Student: The target is an ester cyclase from Rubrobacteraceae, possibly just one domain of it.

Target sequence: MAEDNKAVVRRWIEAYNDRDMRAEAEARAPGYLAHVPAAPGPLDSEAWSRFVATFGEAFPDLRLTVEEILSEGDMVAARVAFRGTHRGEFQGVPPTGEEVAFSCIEVNRVVGGKVEEHWVGLTGMQSTS

Starting nanobody: QVQLVESGGGLVQAGGSLRLSCVVSGSISFAYLMGWYRQAPGKQRELVAAITSKGSTNYVDSVKGRFTISKDNAKKTVYLQMNSLKPEDTADYFCNLKDPFAPDGGVWGQGTQVTVSS

Where is the site?

Tutor: It is a hydrophobic pocket between helix and strands, bordered by loops and the target's C-terminal stretch. All structures and binding changes here are computed predictions, not observations. Numbering runs sequentially along each chain, without an antibody scheme.

Student: The first round mutates the binder's Ser29 to Asn, Asn58 to Tyr and Asp99 to Glu. Is that favorable?

Tutor: Yes, it is predicted to be favorable, and all three carry forward. Asn29 settles against target Thr123 and makes a backbone hydrogen bond with target Met125. Tyr58 keeps the contact with target Pro94, while Glu99 loses a backbone bond to target Gln91. The new CDR1 pairing may explain the gain, though no mutation is isolated.

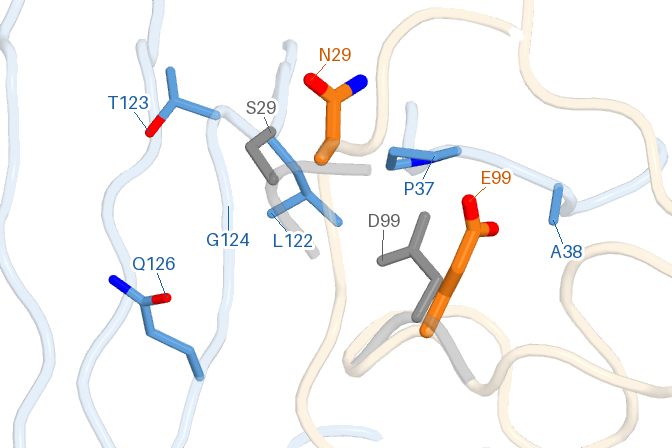
Asp99 to Glu and Ser29 to Asn near target Ala38 and Thr123, with old side chains gray, new ones orange and target residues blue. These views use one predicted model apiece and draw its polar contacts as dashes; the text counts only contacts that most of the models share.

Student: Do Tyr32 to Arg and Pro100 to Arg enhance binding?

Tutor: No, predicted binding falls sharply, and the binder has no reliable placement. Tyr32 had hydrogen-bonded to target His86 and Thr96, and Pro100 lay against target Phe55, Phe102, Leu122 and Met125. That greasy patch probably suits a charge poorly.

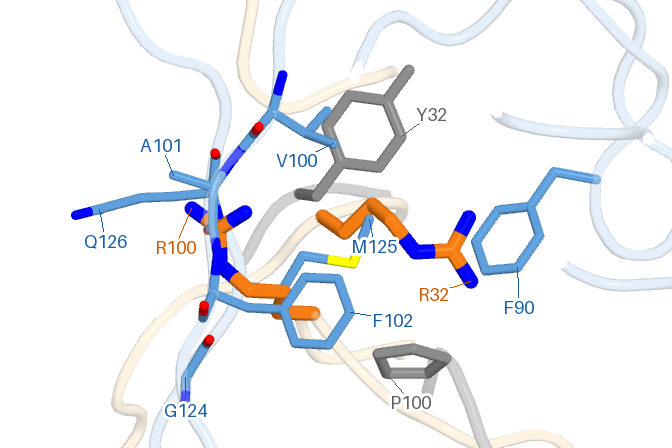
Tyr32 to Arg and Pro100 to Arg, overlaid on the earlier pose near target Phe90, Phe102 and Met125.

Student: Could Phe30 to Ala, Tyr32 to His and Leu33 to Met cost some grip?

Tutor: No, the modelled grip stays about the same, and they aren't kept. Ala30 gives up packing against target Leu122, His32 has no lasting partner, and Met33 still meets target Val93. The binder shifts, forming backbone bonds with target Gly124 and Gln126 that may compensate.

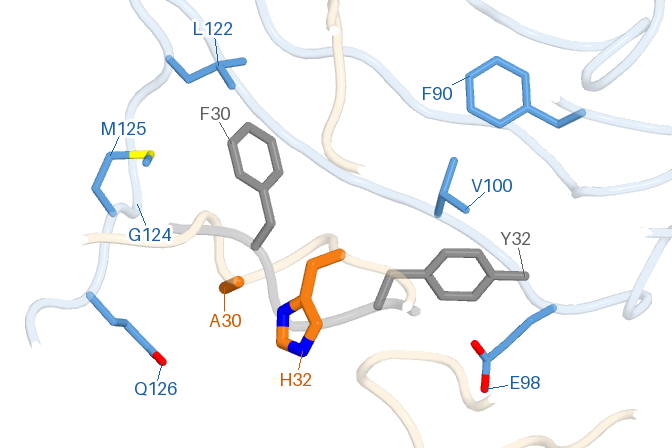
Tyr32 to His and Phe30 to Ala near target Val100, Leu122 and Met125.

Student: Does a variant with Gly26 to Phe, Leu33 to Tyr and Ala102 to Gly outperform the best design so far?

Tutor: It does, by a large predicted margin, and becomes the new best. The larger Tyr33 reaches target Thr96 as well as Val93. Gly102 gains a backbone bond to target Gln91, perhaps through glycine's flexibility, while Phe26 makes no steady contact. The binder also shifts, moving its Tyr32 from target His86 to hydrogen bonds with Phe90 and Gln91.

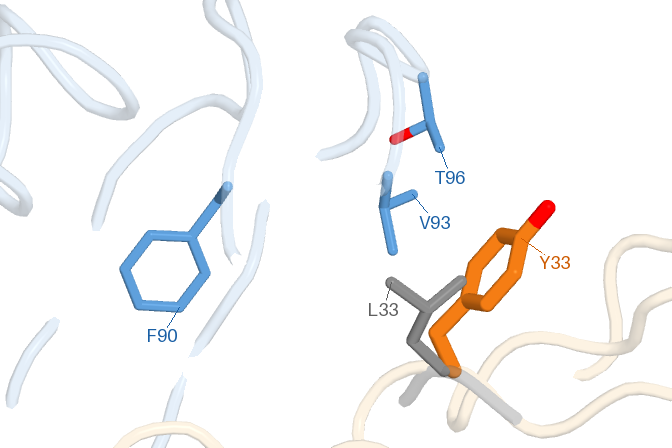
Leu33 to Tyr beside target Phe90, Val93 and Thr96.

Student: Are Asn29 to Gln, Tyr58 to Ile and Asp104 to Thr favorable?

Tutor: No, they are predicted to be strongly unfavorable. None of the new residues holds a contact. The likely costs are Asn29's backbone bond to target Met125 and the hydrogen bond Tyr58 by now makes to target Glu98, which isoleucine's side chain cannot supply.

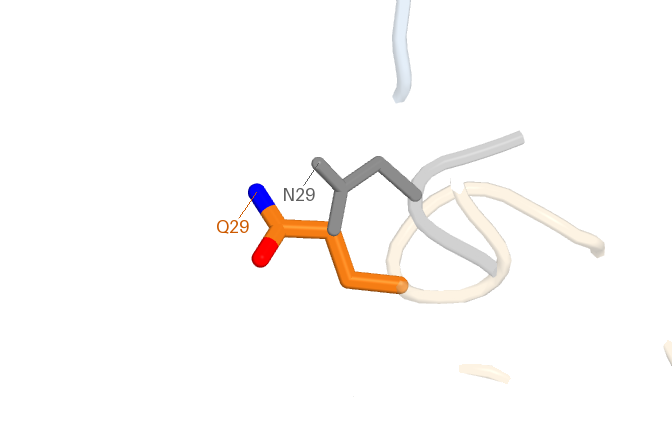
Asn29 to Gln, with no target residue near enough to draw.

Student: Do Pro100 to Gly and Phe101 to Tyr improve binding?

Tutor: No, computed binding is much reduced, with no dependable pose. Phe101 had filled the pocket among target Phe51, Phe55, Phe82 and Phe102. Losing proline's rigidity or burying a hydroxyl could each be responsible.

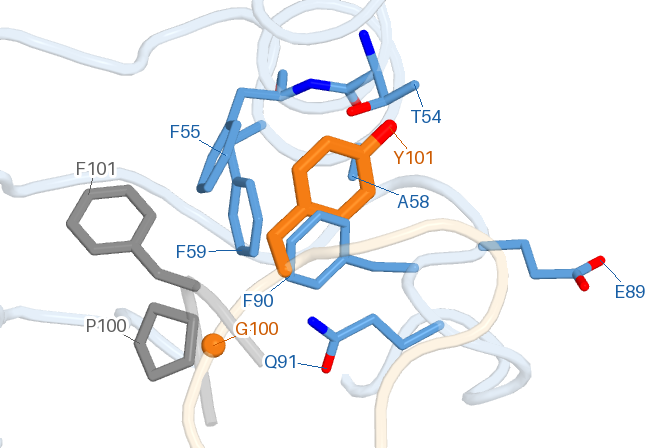
Phe101 to Tyr and Pro100 to Gly, overlaid on the earlier pose near target Phe55, Phe59 and Phe90.

Student: Could Ser53 to Phe and Gly105 to Ser loosen the grip?

Tutor: No, the predicted grip tightens, and both are kept. Phe53 covers target Gln126 in addition to Met125, plausibly burying more surface. Ser105 loses a backbone bond with target Gln91, but binder Lys98 gains a hydrogen bond to that residue's backbone.

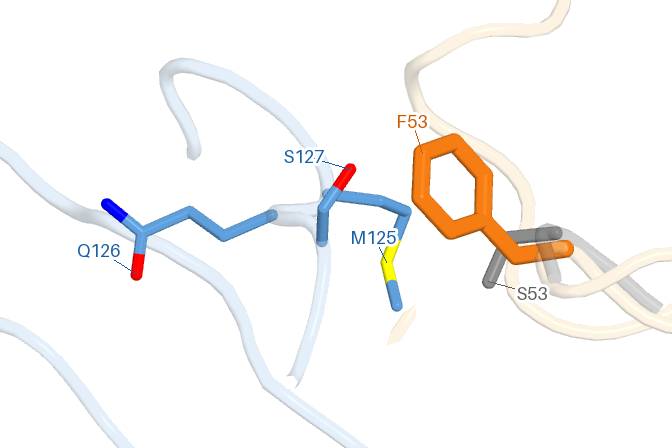
Ser53 to Phe beside target Met125, Gln126 and Ser127.

Student: Do Ser56 to Asn and Asp104 to Gln beat the best design so far?

Tutor: No, predicted performance is on par, so neither is adopted. Asn56 preserves the hydrogen bond to target Glu98 and adds some packing, while Gln104 rests against target Gln91 as aspartate did. These polar residues seem to do equivalent jobs.

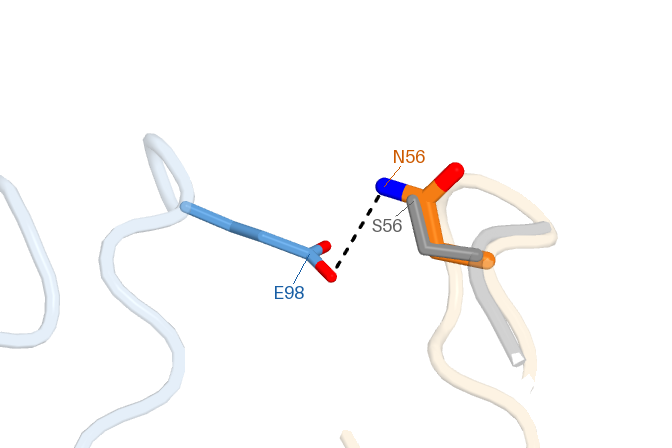
Ser56 to Asn beside target Glu98.

Student: Is the round with Phe30 to Leu, Tyr33 to Trp and Gly102 to Lys favorable?

Tutor: No, it is very unfavorable in the model. Leu30 loses target Thr123, and Trp33 reaches nothing new. Lys102 adds contact with target Ala38, but binder Phe101 loses its backbone bond there, and binder Pro100 its bond to target Gln91. Lysine may be crowding CDR3.

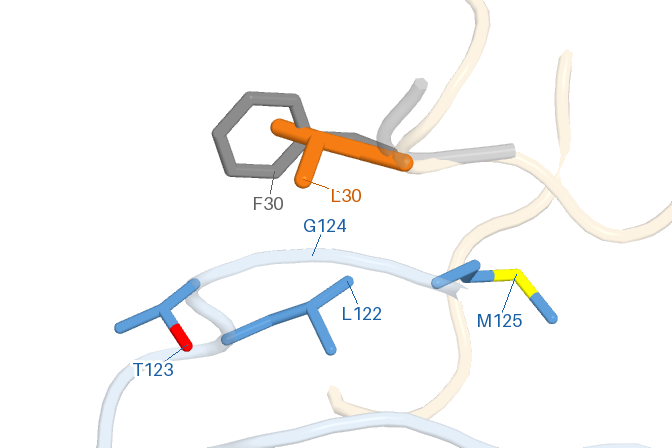
Phe30 to Leu near target Leu122, Thr123 and Gly124.

Student: Do Tyr58 to Arg, Lys98 to Ile and Asp104 to Tyr strengthen binding?

Tutor: No, expected binding drops steeply. Despite its positive charge, Arg58 fails to keep the bond to target Glu98. Ile98 cannot donate lysine's hydrogen bond to target Gln91, Tyr104 only grazes that residue, and binder Tyr32 lets go of it too. The polar network appears to unravel.

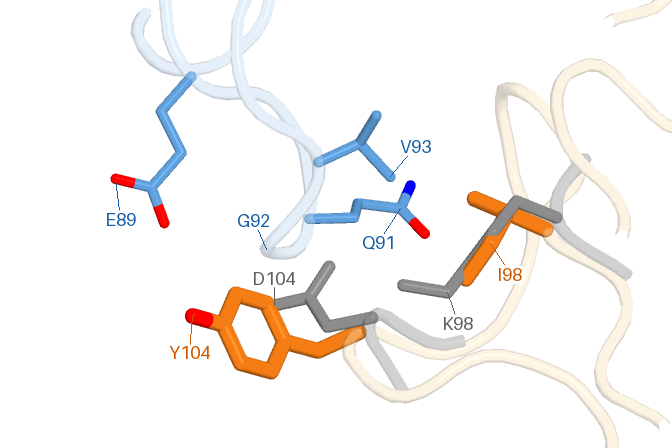
Lys98 to Ile and Asp104 to Tyr near target Gln91 and Val93.

Student: Might Asn29 to Ile, Tyr33 to Leu and Glu99 to Leu weaken the hold?

Tutor: Yes, the modelled hold loosens greatly. Ile29 retains its backbone bond, but Leu33 trades target Thr96 for Phe90. Leu99 loses the backbone bond to target Gln91 that Glu99 had regained. The binder shifts and its Tyr32 loses hydrogen bonds to that same loop, which probably adds to the cost.

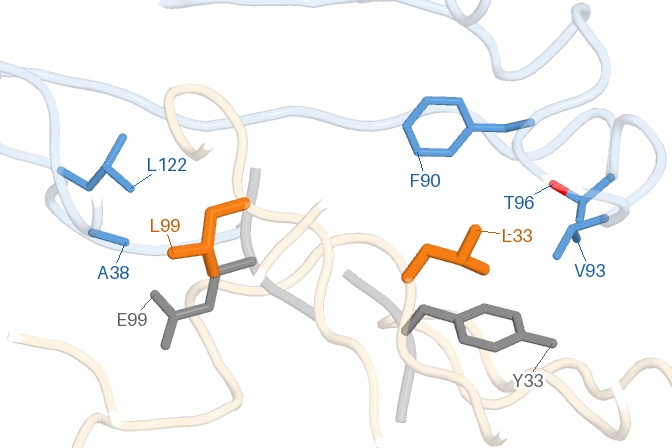
Tyr33 to Leu and Glu99 to Leu near target Ala38, Phe90 and Val93.

Student: Does a design with Asn29 to Thr, Ala31 to Val and Phe101 to Tyr come out ahead?

Tutor: No, it is predicted to fall far behind. Thr29 and Val31 behave much like their predecessors. Tyr101 stays in the pocket but loses target Cys104 and the backbone bond with target Ala38, while binder Tyr32 loses its bonds to target Phe90 and Gln91. A hydroxyl may be unwelcome in so nonpolar a cavity.

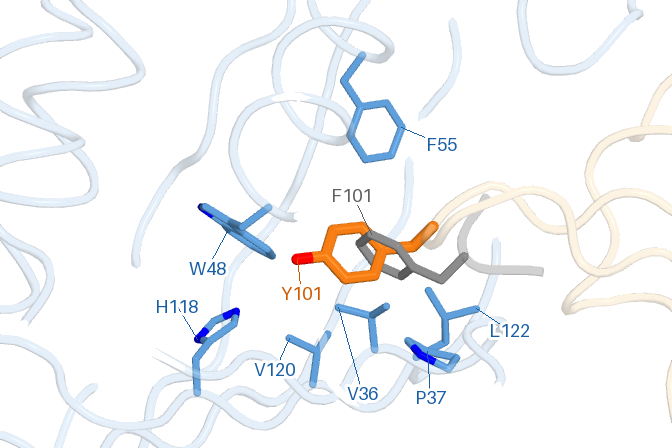
Phe101 to Tyr among target Val36, Phe55, Val120 and Leu122.

Student: Would Asn29 to Tyr, Tyr33 to Phe and Pro100 to Val be favorable?

Tutor: No, the prediction is unfavorable. Tyr29 keeps the backbone bond, but Phe33, lacking the hydroxyl, no longer reaches target Thr96. Val100 picks up target Phe55 while losing Leu122 and Met125, suggesting that shape matters along with hydrophobicity.

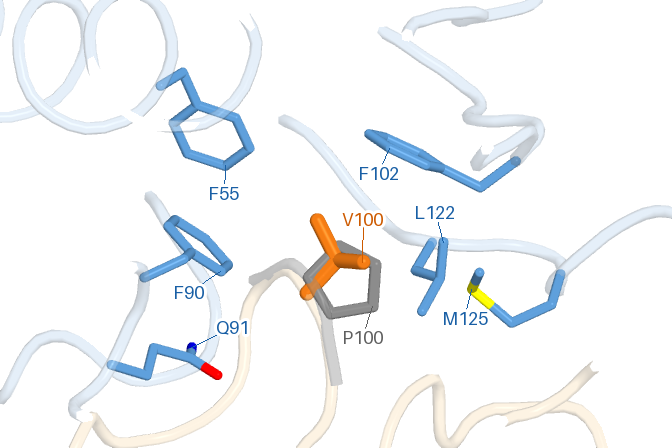
Pro100 to Val near target Phe55, Phe102, Leu122 and Met125.

Student: Is binding enhanced by Phe30 to Ile, Phe53 to Val and Pro100 to Gln?

Tutor: No, it is predicted to be far weaker, and no trustworthy pose emerges to show why. The mutations remove rings that lay along the target's C-terminal stretch and put a polar amide where proline met hydrophobic residues. Either could hurt.

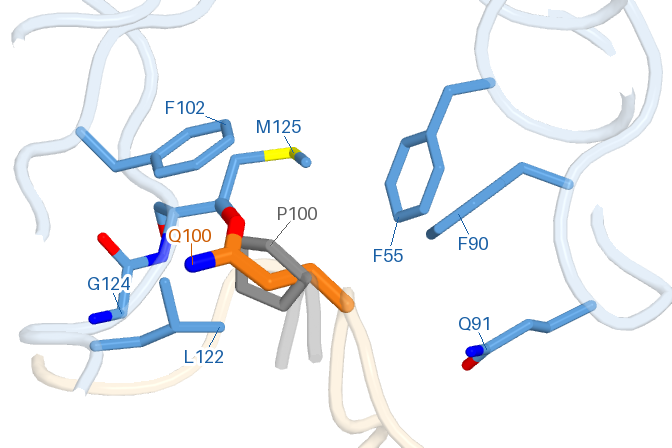
Pro100 to Gln near target Gln91, Phe102 and Leu122.

Student: Could Tyr32 to Ser, Lys54 to Gly and Pro100 to Tyr cost grip?

Tutor: Yes, the computed grip is much looser. Ser32 loses tyrosine's contacts with target Phe90, Gln91 and Met125, and Gly54 swaps a bond to target Thr128 for one to Glu98. Tyr100 finds new partners, including target Phe59 and His86, but binder Phe101 loses its backbone bond. The new contacts apparently cannot repay those losses.

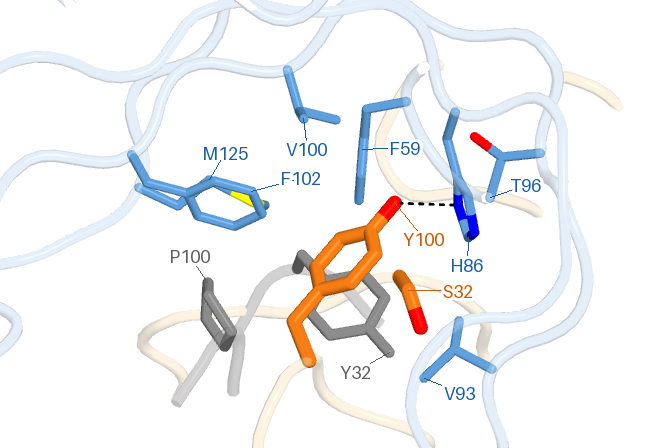
Pro100 to Tyr and Tyr32 to Ser near target Phe59, His86 and Met125.

Student: Do Glu99 to Leu and Pro100 to Arg outperform the best design so far?

Tutor: No, they underperform badly in the prediction, and the binder cannot be placed with confidence. Both old residues bonded to target Gln91 through their backbones. Arginine again seems ill suited to proline's hydrophobic seat, though Leu99 may contribute.

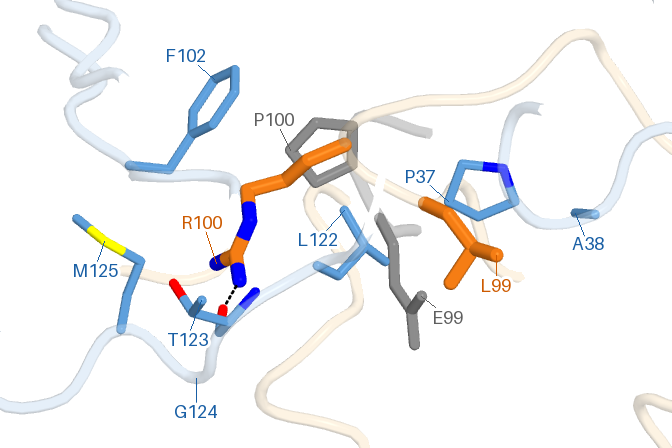
Pro100 to Arg and Glu99 to Leu near target Ala38, Phe102 and Leu122.

Student: Which design is best overall?

Tutor: The one from round seven, predicted to bind far better than the start, with a confidently modelled interface. It carries Gly26 to Phe, Ser29 to Asn, Leu33 to Tyr, Ser53 to Phe, Asn58 to Tyr, Asp99 to Glu, Ala102 to Gly and Gly105 to Ser.

Final sequence: QVQLVESGGGLVQAGGSLRLSCVVSFSINFAYYMGWYRQAPGKQRELVAAITFKGSTYYVDSVKGRFTISKDNAKKTVYLQMNSLKPEDTADYFCNLKEPFGPDSGVWGQGTQVTVSS

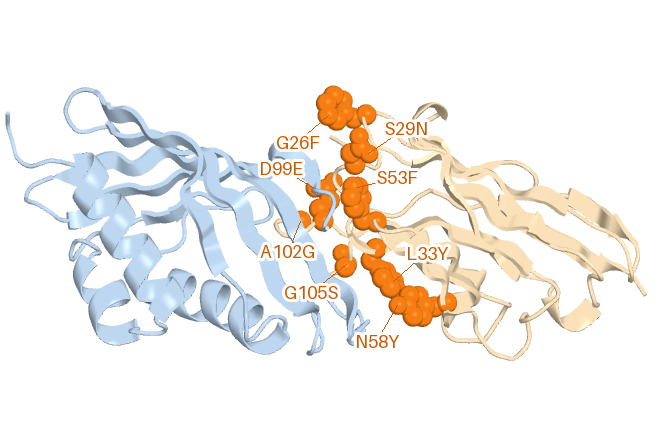
The final complex, with the target pale blue, the binder pale orange and side chains that differ from the start as orange spheres.

Student: So what does this target want from a binder?

Tutor: The predictions favor a CDR3 with compact Pro100 and nonpolar Phe101 in the pocket, followed by small Gly102. That loop's backbone, with binder Lys98 and Tyr32, hydrogen-bonds to target Gln91. Around this core, they favor Tyr33 across target Val93 and Thr96, and neutral hydrogen-bond donors at binder positions 52, 56 and 58 facing target Glu98. Along the target's C-terminal stretch, they favor aromatic rings at binder positions 30 and 53 and backbone pairing at 29.

They disfavor replacing Pro100, adding a hydroxyl to Phe101, putting bulk at binder position 102, or stripping partners from target Gln91 and Glu98. Because the mutations come in groups, each single-position preference remains an inference.